The target is an aspartate aminotransferase family protein from a Gammaproteobacteria bacterium. Its site combines a helical face with neighbouring loops and a short strand, and the design is an 83-residue minibinder.

Target sequence: MAAGLASLQAFDEDENLRINDLGQRLRKGFNQAFQQSGIKGQALGSGSLSNILFVEGEVANARQSFDSMLRAGEHSKLLHLLMLQKGIASASRLMYCTSTAMTEVEVTKAVTALHESLTELRPFLERDHPESLH

Starting binder: SEDFSKFHYFISESPVEVLESAFNRMKEIVSGFNLNEEEFDKLEDIAEKIFENLFDEEDEGEIEKKEEFKKKFKKRLKEKVNS

Folding the sequences together gives this model.
Amino acid sequence: MAAGLASLQAFDEDENLRINDLGQRLRKGFNQAFQQSGIKGQALGSGSLSNILFVEGEVANARQSFDSMLRAGEHSKLLHLLMLQKGIASASRLMYCTSTAMTEVEVTKAVTALHESLTELRPFLERDHPESLH
Amino acid sequence: SEDFSKFHYFISESPVEVLESAFNRMKEIVSGFNLNEEEFDKLEDIAEKIFENLFDEEDEGEIEKKEEFKKKFKKRLKEKVNS
């Protein structure tokens, strides 16, 4: 019975590692999309969980995270809509969780959608928040 | 087994919850931006595409739901612009 339990625990651990790796790939791809678009922003998180913020650099505490949401509030809302338009559903605060239902295909589609959405968002940032551009 | 028409959910939400979230988000954008007519037209196009991702165009019942939501959406947007 101990061997059976250890096999089930090893299977669960392998799946968790896979899901966490997808999350890391998602954040890497999201960060590349920000770099390529010339928009100041990043994806932060750990494991399967990622969050898009319109700030660069280290976000060390909840106040910095809250302040970043206030500065980009309307444009983060528009980004949420643009991602929905492209078939990528997230939490309204641009929070993304990878899951057992996913492969690299879903990650690639989300990264492509973000890059396209950031391109479409750029004119609004130029108008309203030029400080968010490089 | 390729299904390219389906939403890719990075959260745990139903299609109805996604639709309500989209509607609330559009309402917030109308309230928070000074949108001109062209920008409102773009929001309507975004809404239509979101519905295409959520509803099967071949299901007549879903087509009716899509049209009713579009009417409600246009009405509520117009109310925000006129207020």

Every structure and effect described here is predicted, with no input from binding measurements.

## Round 1: L19M

Binder L19, in helix 1, has no lasting contact with the target. With L19M, the modelled interaction is essentially unchanged. Methionine finds no steady partner either, and the starting design remains the current lead.

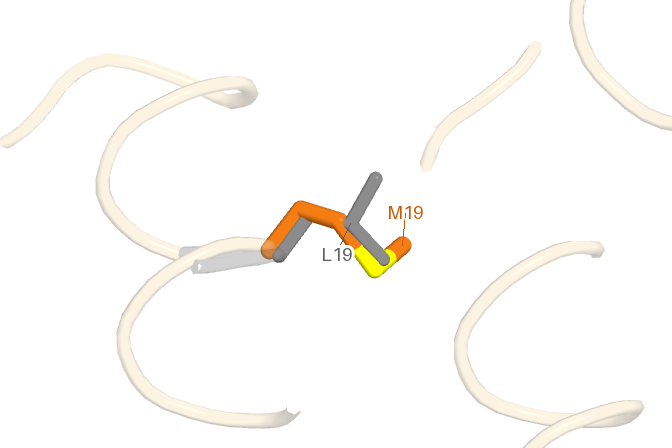
L19M, with the old side chain gray and the new one orange; target residues, blue in close-ups, are too distant to appear. Dashes in these pictures mark polar contacts in a single prediction; some don't hold up in repeat predictions, and the text doesn't count them.

## Round 2: F10H and A22K

F10H replaces a binder loop residue nestled among target L26, I88, Y96, T98, M102, E106 and A110, with backbone hydrogen bonds to A89 and C97. A22K enlarges a helix 1 residue that grazes target L81 and L84. The modelled interaction gets weaker, and no reliable pose emerges. Both put polar groups near hydrophobic surfaces, so either could be responsible.

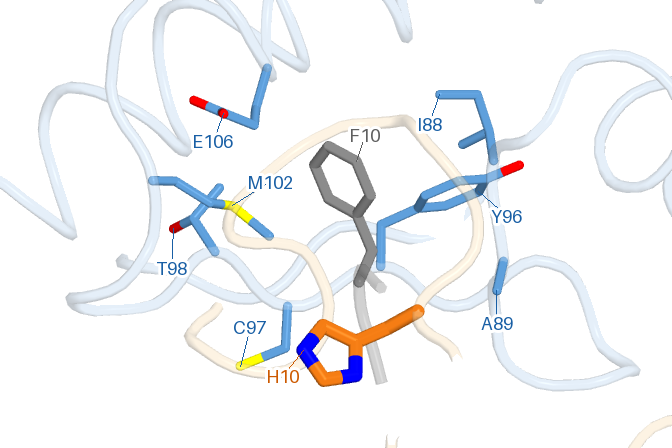
F10H, laid onto the earlier pose, near target I88, Y96 and M102.

## Round 3: F10M and I46K

F10M removes the ring from that same pocket, while I46K changes a helix 2 residue resting against target L81 and Q85. The pair weakens the modelled interaction and leaves the binder's placement uncertain. Lost aromatic packing and a charge beside leucine are both plausible causes.

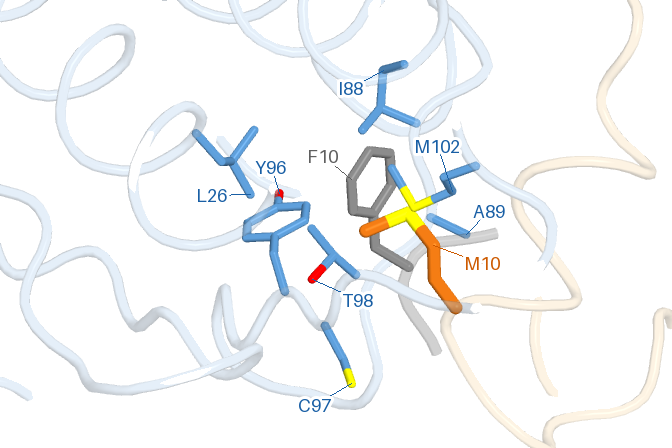
F10M among target L26, I88, Y96 and M102.

## Round 4: I11V

I11V shortens a binder loop residue touching target S90 and A91. The modelled interaction holds steady. Valine keeps both contacts and adds target A89, suggesting that isoleucine's extra carbon contributes little. The substitution is not kept.

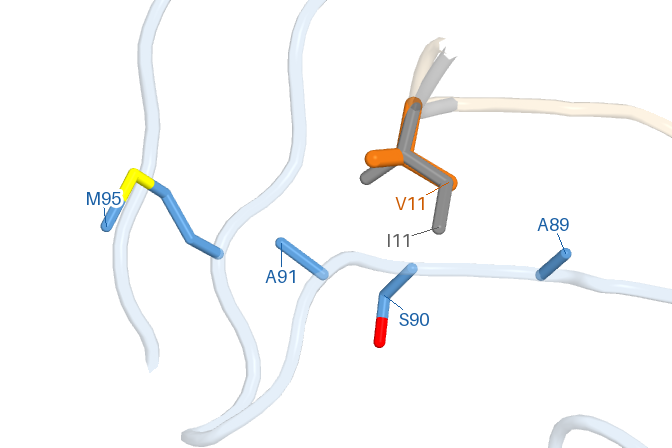
I11V beside target A89, S90, A91 and M95.

## Round 5: H8F

Binder loop residue H8 pairs its backbone with target G87 and A89, touches I88, E106 and K109, and hydrogen bonds to K109. H8F gives a weaker modelled interaction. Phenylalanine's side chain cannot make that hydrogen bond, but without a dependable pose the cause stays open.

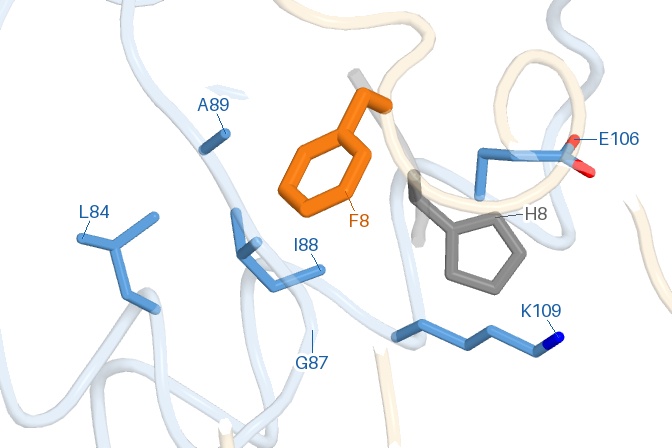
H8F near target G87, I88, E106 and K109.

## Round 6: A22Q

A22Q lengthens the helix 1 alanine that skims target L81 and L84. The modelled interaction weakens, and the pose is unresolved. A larger, polar side chain may fit poorly beside these leucines.

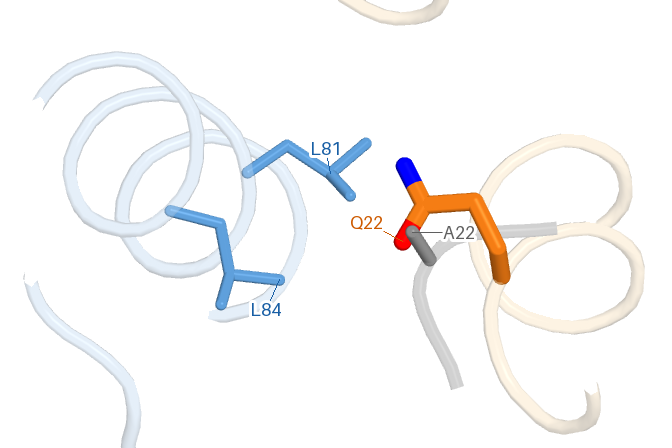
A22Q facing target L81 and L84.

## Round 7: H8I and F33M

H8I replaces the histidine against target I88, E106 and K109, and F33M changes a residue in another binder loop, beside target E74 and H75. Together they strengthen the modelled interaction, and both enter the current lead.

Binder I8 retains the backbone pairing and packing without the hydrogen bond to target K109, while binder M33 also reaches target F124. Elsewhere, binder E28 gains a salt bridge to target K77, and binder F10 loses touch with target E106. Better nonpolar fit may explain the gain, but neither substitution can be credited alone.

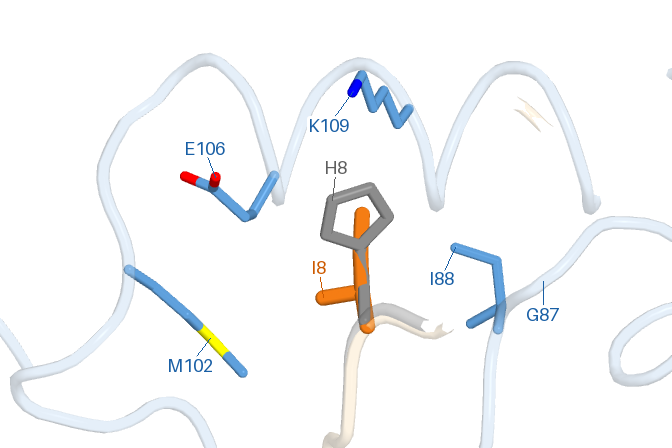
H8I beside target I88, M102, E106 and K109.

## Round 8: I50H

Binder I50, in helix 2, lies against target L84 and Q85. After I50H, the modelled interaction is far weaker, with no trustworthy pose. A polar ring probably cannot reproduce isoleucine's fit against the target helix.

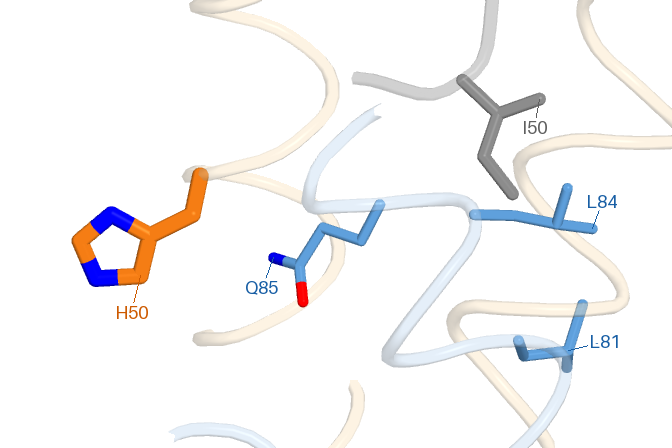
I50H, laid onto the earlier pose, by target L81, L84 and Q85.

## Round 9: R25E

R25E reverses a charge in helix 1. The arginine touches target K77, L81 and S92 and hydrogen bonds to H80 and the S92 backbone. The modelled interaction gets stronger, and R25E joins the current lead.

Glutamate still hydrogen bonds to target H80 and no longer holds a positive charge beside K77, so relief of repulsion is the likely benefit. Binder V18 also gains contact with target L84, and binder M33 and E39 make new contacts with target R127.

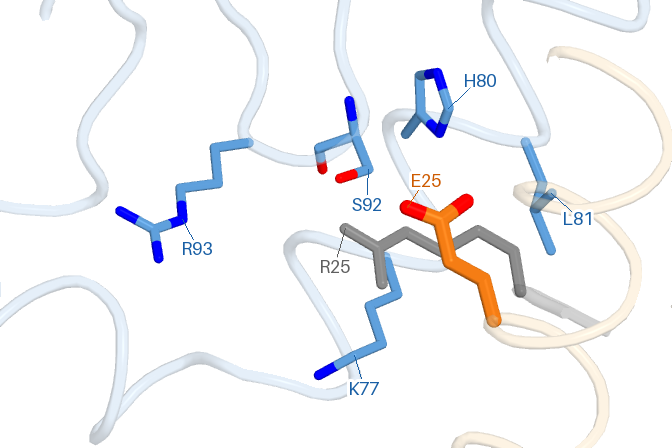
R25E among target K77, H80, L81 and S92.

## Round 10: I11V

I11V returns, with the loop isoleucine now touching target A89, S90 and A91. Little changes in the modelled interaction. Valine covers the same residues, which probably explains the tie, and the current lead keeps I11.

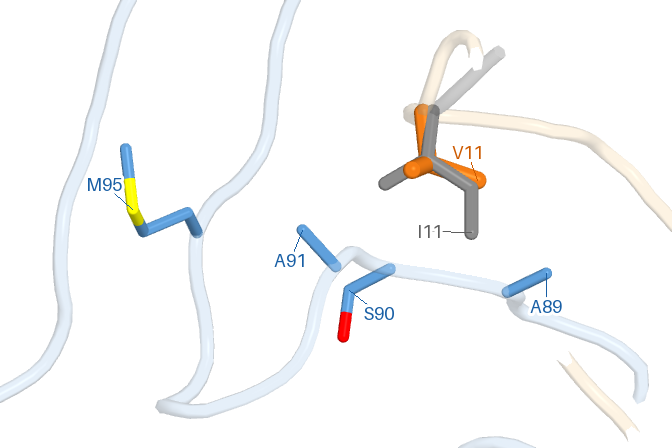
I11V against target A89, S90 and A91.

## Round 11: I46Q

I46Q alters the helix 2 isoleucine that now meets target L81, L82 and Q85. The result is a much weaker modelled interaction. Glutamine retains only target Q85, and some binder contacts with R127 disappear. Losing both leucines suggests that this position needs a hydrophobic side chain.

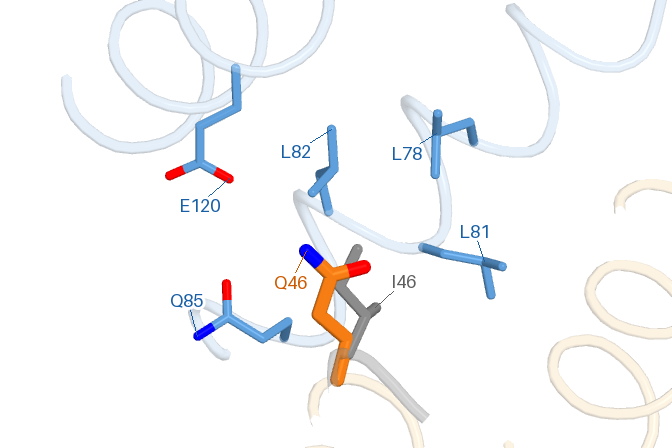
I46Q near target L81, L82 and Q85.

## Round 12: E28D

E28D shortens the helix 1 acid that forms a salt bridge with target K77. The modelled interaction stays about level. Aspartate preserves the bridge, so charge seems to matter more than length. The current lead retains E28.

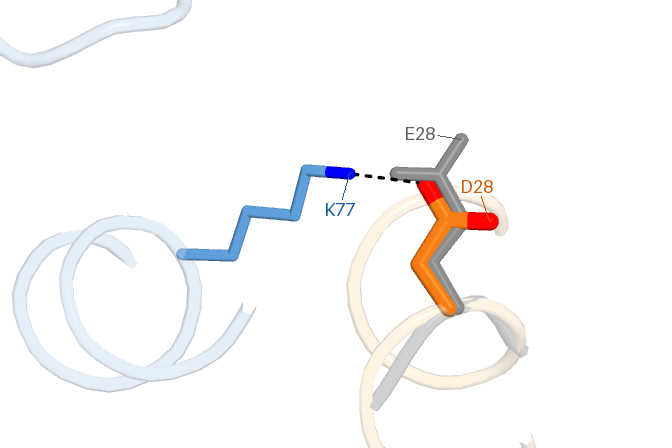
E28D beside target K77.

## Round 13: E39M and I50Y

Both substitutions fall in helix 2. Binder E39 touches target F124 and forms a salt bridge with R127, while binder I50 meets target L81, L84 and Q85. The modelled interaction weakens sharply, and the binder cannot be placed reliably. The missing charge, tyrosine's bulk or both could be the cause.

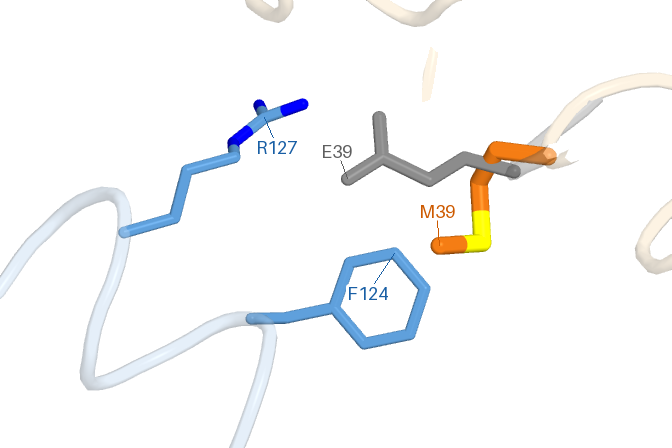
E39M, laid onto the earlier pose, near target F124 and R127.

## Round 14: A22Q

A22Q is tried on the current lead, whose alanine still only brushes target L81 and L84. Again the modelled interaction gets weaker. Glutamine reaches target L81, but binder I29 loses its contact there, hinting that the larger residue disturbs neighbouring packing.

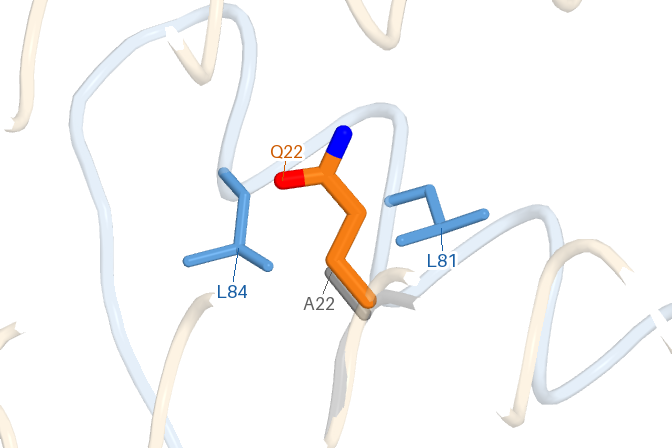
A22Q next to target L81 and L84.

## Round 15: I8W and Y9M

I8W enlarges the binder loop residue whose backbone pairs with target G87 and A89, and Y9M changes its neighbour, which touches target A89. The modelled interaction is about as strong as before.

The loop's contacts shift, however. Binder W8 loses the pairing and touches only target A89, binder M9 meets target S99 and A101, and binder F7 loses its contacts. New interactions, including a salt bridge from binder D3 to target K109, may compensate. Neither substitution is kept.

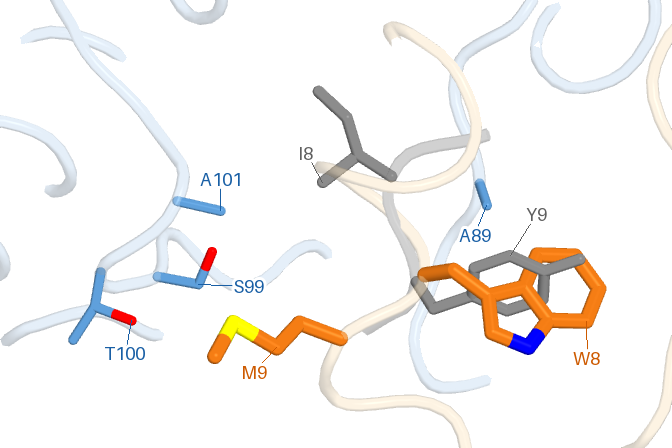
I8W and Y9M, with the old binder laid onto the new pose, near target A89, S99 and A101.

## Round 16: F4N and F10Y

F4N changes a loop residue with no steady target partner, and F10Y adds a hydroxyl to the ring among target L26, I88, Y96 and M102. There is no clear shift in the modelled interaction. Binder N4 just grazes target K109, while binder Y10 keeps the pocket contacts and hydrogen bonds to the target's E106 backbone. The cost of burying a hydroxyl may offset that bond. The current lead stands.

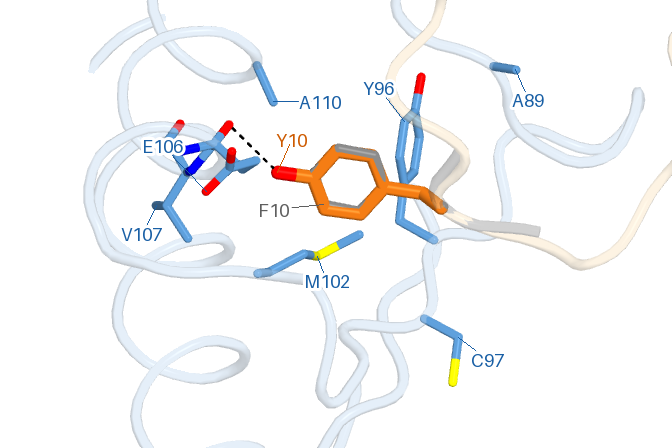
F10Y among target Y96, M102, E106 and A110.

## Round 17: F7M

Binder loop residue F7 rests on target L84 and G87. F7M makes the modelled interaction stronger and is carried forward. Methionine keeps those contacts and adds target I88 and A89, perhaps because a flexible chain follows the surface better than a ring. Binder F10 gains packing with target C97, although binder I11, E25 and M33 give up some contact.

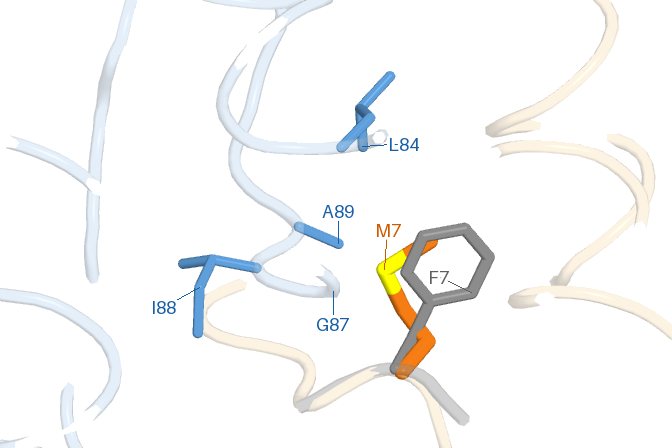
F7M against target L84, G87, I88 and A89.

## What the predictions favor

The best design carries F7M, H8I, R25E and F33M, and its modelled interaction is far stronger than the starting design's, with a confidently predicted interface.

Final binder: SEDFSKMIYFISESPVEVLESAFNEMKEIVSGMNLNEEEFDKLEDIAEKIFENLFDEEDEGEIEKKEEFKKKFKKRLKEKVNS

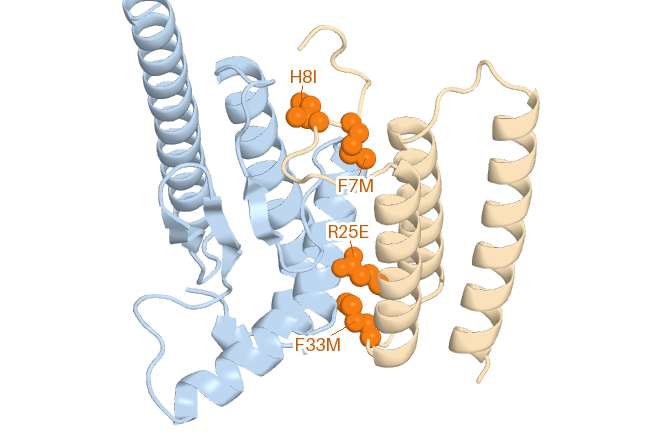
The final complex, with the target pale blue, the binder pale orange and the substituted side chains as orange spheres.

The predictions favor a binder loop that pairs its backbone with target G87, A89 and C97 and sets an aromatic residue at position 10 among target L26, I88, Y96 and M102. Methionine suits binder position 7, and position 11 accepts isoleucine or valine. Binder I8 and M33 are supported only as a pair.

On the helical face, the predictions favor hydrophobic binder residues, notably I46 and I50, over target L81, L82 and L84, and acids at binder positions 25 and 28 near target K77. They argue against polar replacements at binder positions 46 and 50, a large polar residue at 22, and a positive charge at 25.